# A nanobody against a putative anti-sigma factor kinase from Catenulispora

A tryptophan in a helix of the target, a putative anti-sigma regulatory factor and serine/threonine protein kinase from Catenulispora, marks the site addressed by this nanobody. The structures are models, and every effect on binding described here comes from calculation rather than experiment.

Target sequence: MTQSVEAAPRHSRIRTQRGPSAVLTVPARKDYVVIIRSAVAQLAACAGFTTREISDLRLAVNEACALLVTGQQSTGVIECRADVGAALNDAPGDVLRVTLAAPTGAFDTPDTDGLGWTMMTALVDAVAWAQDGVTARVDLKVRRGVRTG

Starting nanobody: QVQLQESGGGLVQAGGSLRLSCAASGHGYVFYMTGWFRQAPGKEREFVGAISNNGRSISYADSVKDRFTISRDNAKNTVYLEMNNLKPEDTAVYYCAAFLNIFTDDVGPGAFQYWGQGTQVTVSS

Folding the sequences together gives this model.
Amino acid sequence: MTQSVEAAPRHSRIRTQRGPSAVLTVPARKDYVVIIRSAVAQLAACAGFTTREISDLRLAVNEACALLVTGQQSTGVIECRADVGAALNDAPGDVLRVTLAAPTGAFDTPDTDGLGWTMMTALVDAVAWAQDGVTARVDLKVRRGVRTG
Amino acid sequence: QVQLQESGGGLVQAGGSLRLSCAASGHGYVFYMTGWFRQAPGKEREFVGAISNNGRSISYADSVKDRFTISRDNAKNTVYLEMNNLKPEDTAVYYCAAFLNIFTDDVGPGAFQYWGQGTQVTVSS
């Protein structure tokens, strides 16, 4: 009859396994960016990110998608992969990771002195860009916690 | 194709200062972290310091944190290492290195995928 005392361990194991995630694909056109923005924002809300973090995330995702869809005239999709998990190195709070990928558009490299790029880097904890001549990718990271705006 | 190019190395007397530059050229990447490693003759390559592309994450090796400063100029796509109060043990080839993976906080040499050719810094007694 000892199992009733340890019923809580299943919650511990669930808590340490993996966090919520989402994968979605939309046409690489500006009209569809709202679907990515909404899905990522909702994932962050379900994972307990603050209203300010979610607002900043929506703006950053909007700018990242804008970079990816520029020059996309006929075909292609944006693939969004988002997940929430524990921070590395025992840092407090969970981390939201977002990867957005589309066929290479008008940019080889975004203008990192431009307003769009500068705004993304101010709104989230990390941003990176890569493209290989075929696929362009933007990675975003947001830590759950208090940030000054 | 992306290249990292260091400049600013040279000979300096102990107690002196030097500023190294790392310019990224080519296309296709905006790295998350750019930083500096150094390798003295017969020694393993060691981490010196690194800075994120938004400047908010800066990390230094303990041996240099009071003397070296890393900064960046996004308009020039350049990262700087200002080295002050130089000592003979700072003599090494200094390498610029960078990586894209924003989902790690590890700044060990295994995290860095892109490397420059190196610039010699020699500190005389």

Numbering is sequential along each chain, without an antibody scheme. That tryptophan, W117, contacts the nanobody's CDR1, as does the target strand spanning D125 to Q131. CDR2 meets the end of the helix, and CDR3 lies across the sheet. Substitutions are always in the nanobody, and the baseline is the best design so far.

## The sheet face and its flanks

Design 1, carrying N53→W and I102→V, is predicted to have much lower affinity than the starting baseline. In the original, N53 of CDR2 hydrogen-bonds to the backbone of target V127. I102 of CDR3 rests against target A126, A128, D139, L140 and K141, and its backbone hydrogen-bonds to K141. The variant cannot be placed reliably, so its contacts are unknown and neither substitution can be singled out.

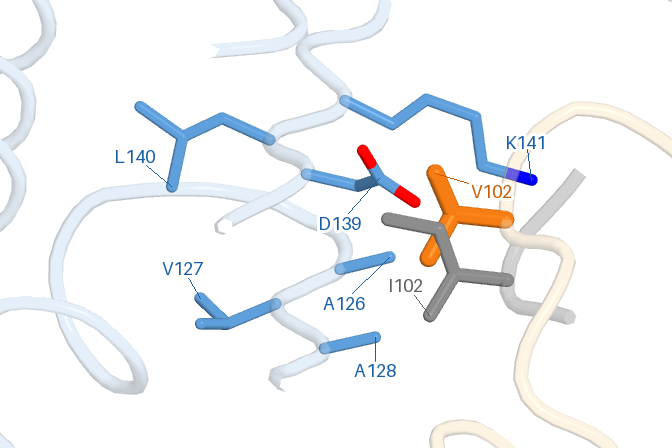
I102→V near target A126, A128, D139 and K141, with the old side chain gray, the new one orange and target residues blue. Throughout, dashed lines are the polar contacts of just the one model drawn; the discussion ignores those that don't recur across predictions.

In simulations, design 2, with I102→Y alone, is predicted to bind far less favorably than the baseline. No dependable binding geometry emerges. The small target alanines beneath position 102 suit a compact aliphatic group, and a phenol ring is probably too large.

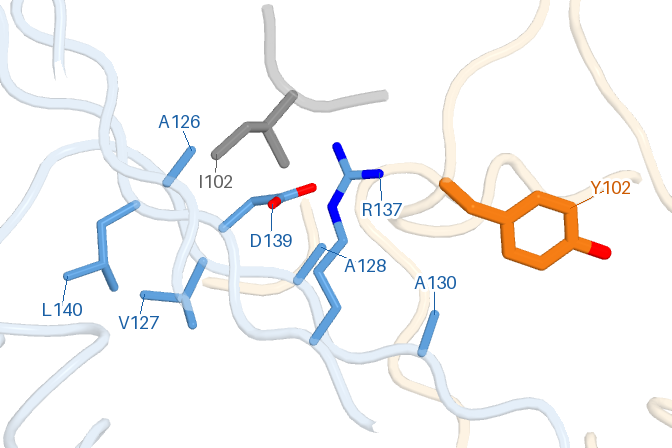
I102→Y overlaid on the baseline pose, near target A126, A128, R137 and D139.

Design 3 combines G28→R with I102→Y, and its predicted binding trails the baseline by a wide margin. The backbone of nanobody G28 normally hydrogen-bonds to target T109 and Q131. The variant's placement is uncertain, and because the tyrosine suffices for a large loss, little can be learned about the arginine.

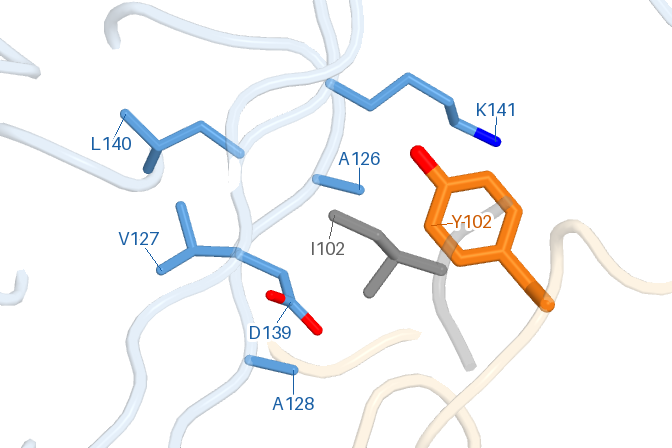
I102→Y overlaid on the baseline pose, near target A126, A128, L140 and K141.

In design 4, V30→W with D106→Y hinders modelled binding. V30 of CDR1 nestles against target T112, W117 and W129 and pairs with the W129 backbone, whereas D106 of CDR3 only grazes target N89. The new contacts are unresolved. Crowding by an indole beside the target's tryptophans is plausible, although the tyrosine may contribute.

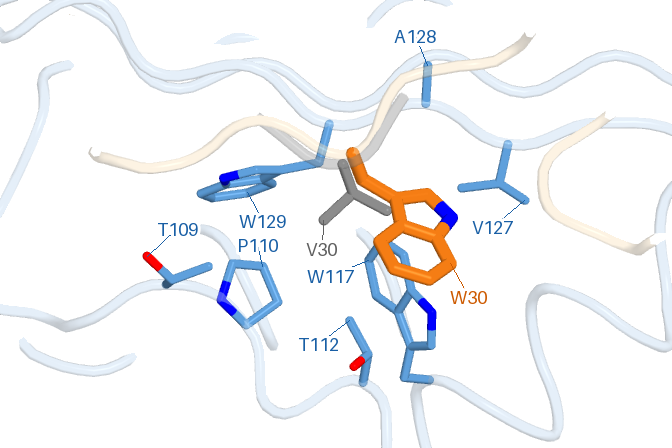
V30→W among target T112, W117 and W129.

With H27→Y and F103→Y in design 5, computed binding weakens sharply. Nanobody H27 touches and hydrogen-bonds to target D108, while F103 lies against target R97, D139 and K141. Both positions remain aromatic, yet the model finds no convincing arrangement. A lost imidazole bond or a poorly accommodated hydroxyl could be responsible.

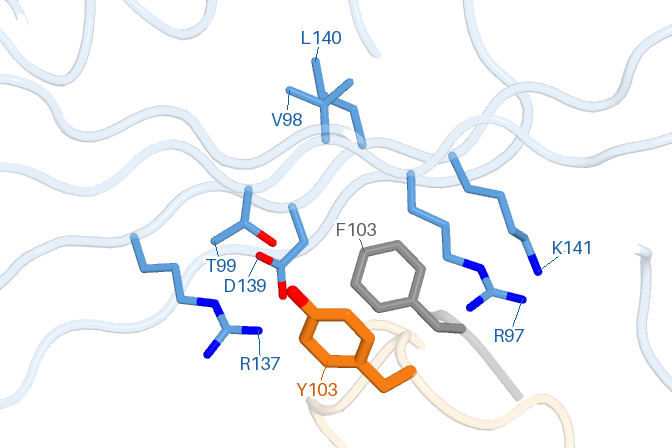
F103→Y overlaid on the baseline pose, near target R97, D139 and K141.

Design 6 introduces Y29→F, Y32→W and N53→D, and the predicted outcome is a steep decline. Nanobody Y29 and Y32 cover target A130 and A126, respectively. Aspartate at 53 lacks the amide donor that may serve the backbone of target V127, but with no reliable complex the three effects cannot be separated.

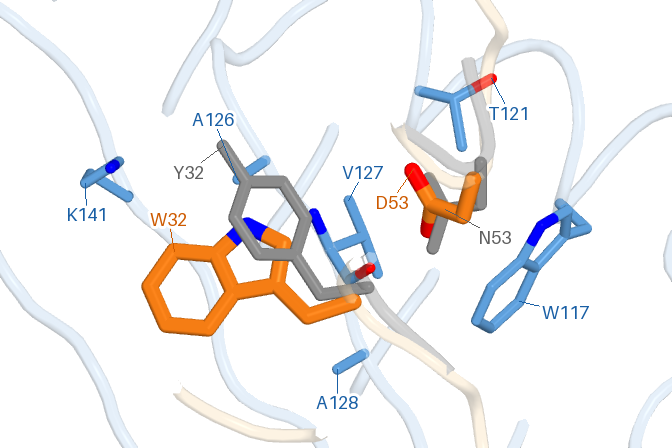
Y32→W and N53→D overlaid on the baseline pose, near target T121, A126 and V127.

Design 7, with H27→K and N53→V, is expected to reduce affinity greatly. Lysine could in principle pair with target D108, but valine has no side-chain group to bond with target V127. The modelled orientation is too uncertain to confirm either idea.

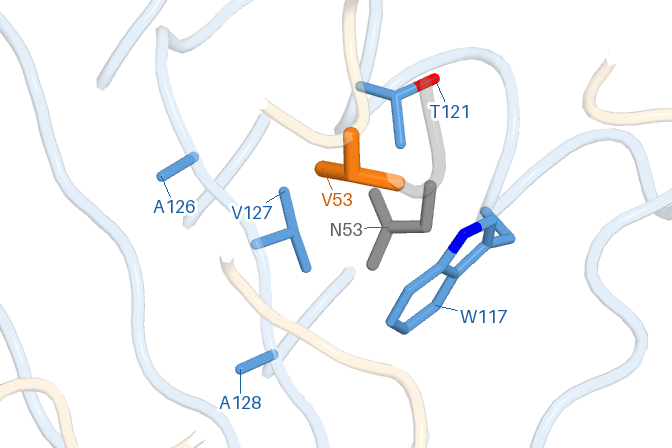
N53→V near target W117, T121 and V127.

## The helix end and the strand edge

Design 8, with R56→K, is predicted to bind more favorably than the baseline. R56 of CDR2 hydrogen-bonds to the backbone of target V124, and lysine keeps that bond while also reaching the backbone of T121. Its compact ammonium group may fit better among the carbonyls exposed where the helix ends. This design becomes the baseline.

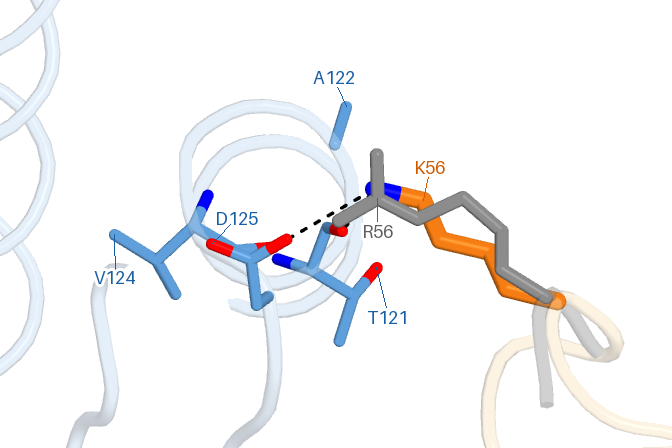
R56→K beside target T121, A122, V124 and D125.

Predicted binding by design 9, carrying G28→N and V30→L, falls far short of the new baseline. There, nanobody G28 and V30 pair with the backbones of target Q131 and W129, much as a strand joins a sheet. The variant has no well-defined position. Losing glycine's flexibility or valine's short, branched shape could disturb this pairing.

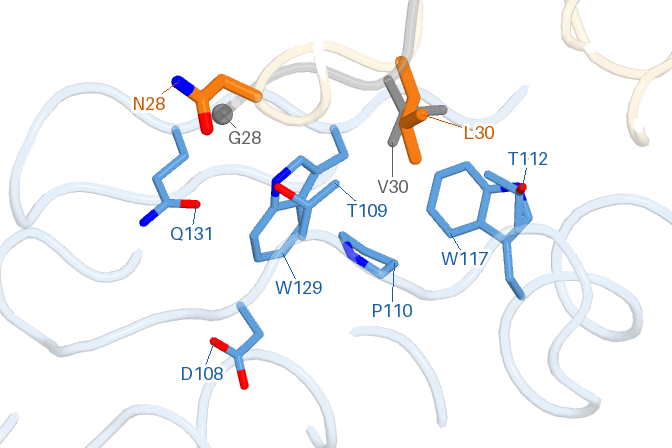
G28→N and V30→L near target D108, W117, W129 and Q131.

## CDR3 and the neighboring loops

In design 10, N101→D hinders computed binding. Neither asparagine nor aspartate at this CDR3 position keeps a persistent contact with the target, so the contacts do not explain the loss.

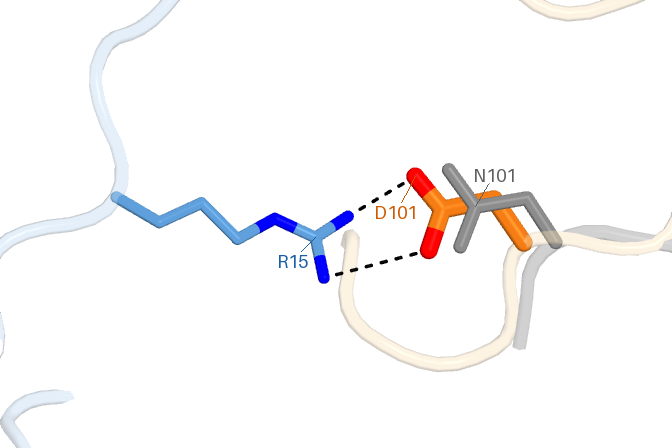
N101→D shown with target R15.

With Y29→W, N53→D and I102→Y in design 11, predicted binding weakens markedly. The original residues meet target A130, V127 and the patch around A128, respectively, and their replacements cannot be located with confidence. The result agrees with the earlier Y102 designs and says little about the other positions.

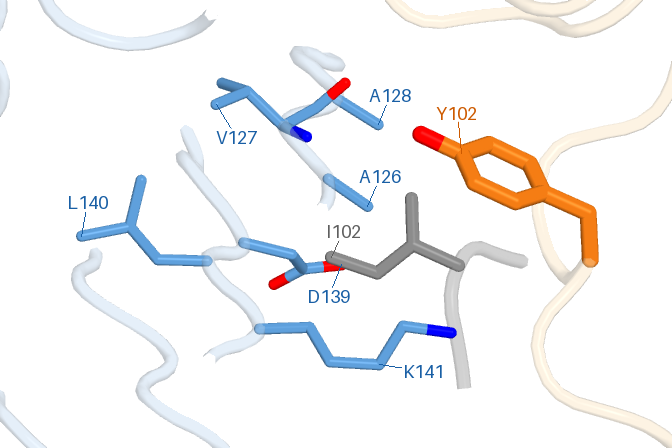
I102→Y overlaid on the baseline pose, near target A126, A128, D139 and K141.

Design 12 pairs N101→D with I102→V, and the modelled outcome is an improvement. Nanobody D101 still has no lasting partner. V102 retains target A126, A128 and D139 and the backbone bond to K141, gains V127, and no longer presses against L140 or K141. Since N101→D alone is unfavorable, valine appears to supply the gain, at least alongside D101, perhaps by seating more closely on the strand. This also suggests that N53→W caused the loss in design 1, although the backgrounds differ. Both substitutions enter the baseline.

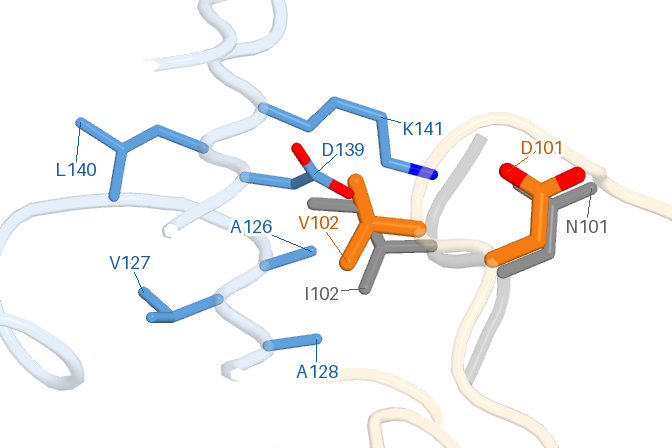
I102→V and N101→D with target A126, V127, A128, D139 and K141.

Design 13, with Y29→L alone, is predicted to lower affinity substantially. Nanobody Y29 lies over target A130, between the backbone-paired residues 28 and 30. The leucine variant yields no trustworthy complex, suggesting that hydrophobicity is insufficient here and that the broad ring or its hydroxyl matters.

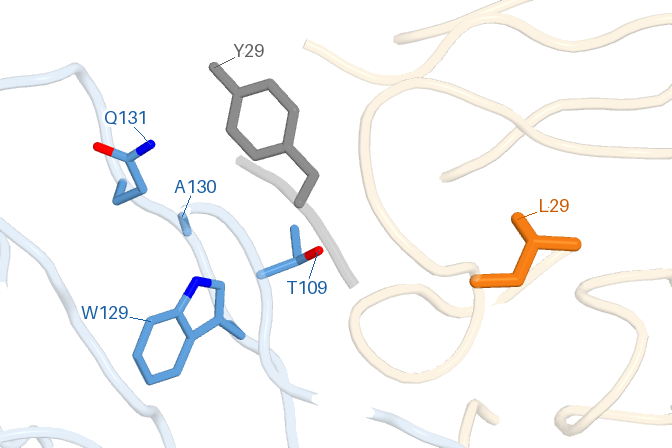
Y29→L overlaid on the baseline pose, near target W129, A130 and Q131.

From simulations of the complex, design 14, with G55→A, A111→V and Q113→E, is expected to bind more favorably than the baseline. None of these positions, the first in CDR2 and the others in CDR3, holds a stable target contact before or after. Elsewhere, nanobody D105 gains contact with target N89, and V30 loses contact with target P110. An indirect effect on loop shape is possible, but no single substitution can be credited. All three are carried forward.

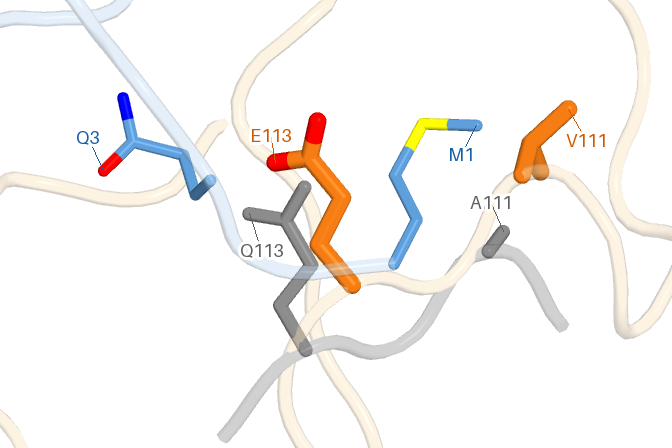
A111→V and Q113→E shown with target M1 and Q3.

Computed binding by design 15, carrying K56→D and L100→W, lags far behind this baseline. Nanobody K56 touches target A122 and hydrogen-bonds to the backbones of A122 and V124. Aspartate, which cannot donate to carbonyls, loses these contacts. W100 keeps leucine's contact with target A130 and adds R137, while the H27 bond to target D108 and the D105 contact with target N89 disappear. Losing the lysine is a likely cause, although the tryptophan may also shift the loops.

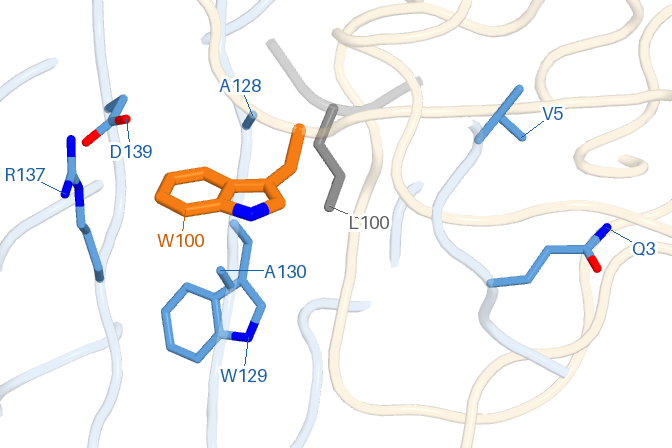
L100→W near target A128, A130, R137 and D139.

In design 16, G28→L with N53→G severely hinders predicted binding. The baseline's G28 hydrogen-bonds through its backbone to target D108, T109 and Q131, and its N53 bonds to target V127. Leucine adds bulk to a close backbone approach and glycine removes an amide, but the variant's position is too doubtful to show which matters.

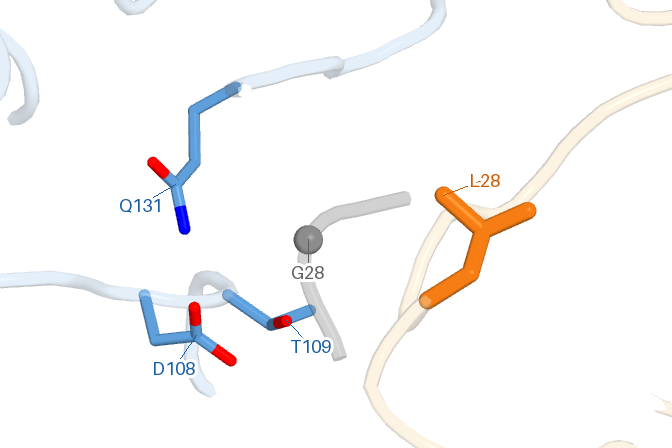
G28→L overlaid on the baseline pose, near target D108, T109 and Q131.

## The interface as a whole

The best is design 14, which carries G55→A, R56→K, N101→D, I102→V, A111→V and Q113→E. It is predicted to bind far better than the start, with moderate confidence in the modelled interface.

Final nanobody: QVQLQESGGGLVQAGGSLRLSCAASGHGYVFYMTGWFRQAPGKEREFVGAISNNAKSISYADSVKDRFTISRDNAKNTVYLEMNNLKPEDTAVYYCAAFLDVFTDDVGPGVFEYWGQGTQVTVSS

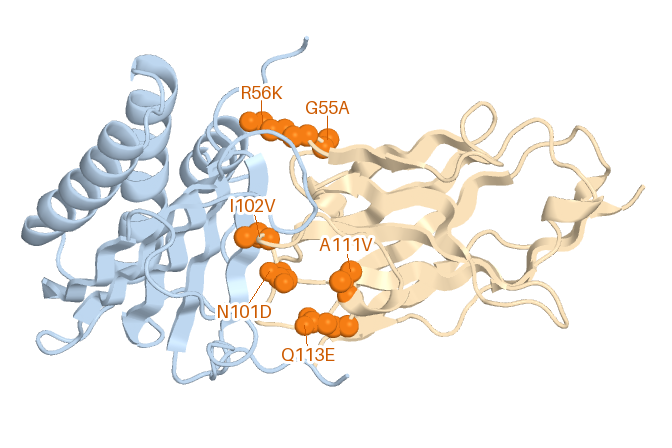
The final complex, with the target pale blue, the nanobody pale orange and side chains that differ from the start as orange spheres.

The predictions favor a CDR1 that pairs with the target's strand, with glycine at 28, tyrosine at 29 over target A130, and valine at 30 against target W117 and W129. Nanobody H27 adds a bond to target D108. In CDR2 they favor hydrogen-bond donors facing the target backbone, namely asparagine at 53 and 54 and lysine at 56. In CDR3 they favor a small branched residue at 102, in the best design valine alongside D101, with F103 against target R97 and D139, and D105 forming salt bridges to target K141 and R143.

The clearest substitutions to avoid are tyrosine at 102, leucine at 29 and aspartate at 101 while I102 remains. Replacing G28, V30 or N53, or making position 56 acidic, is also disfavored in the models, although that evidence comes only from combined substitutions.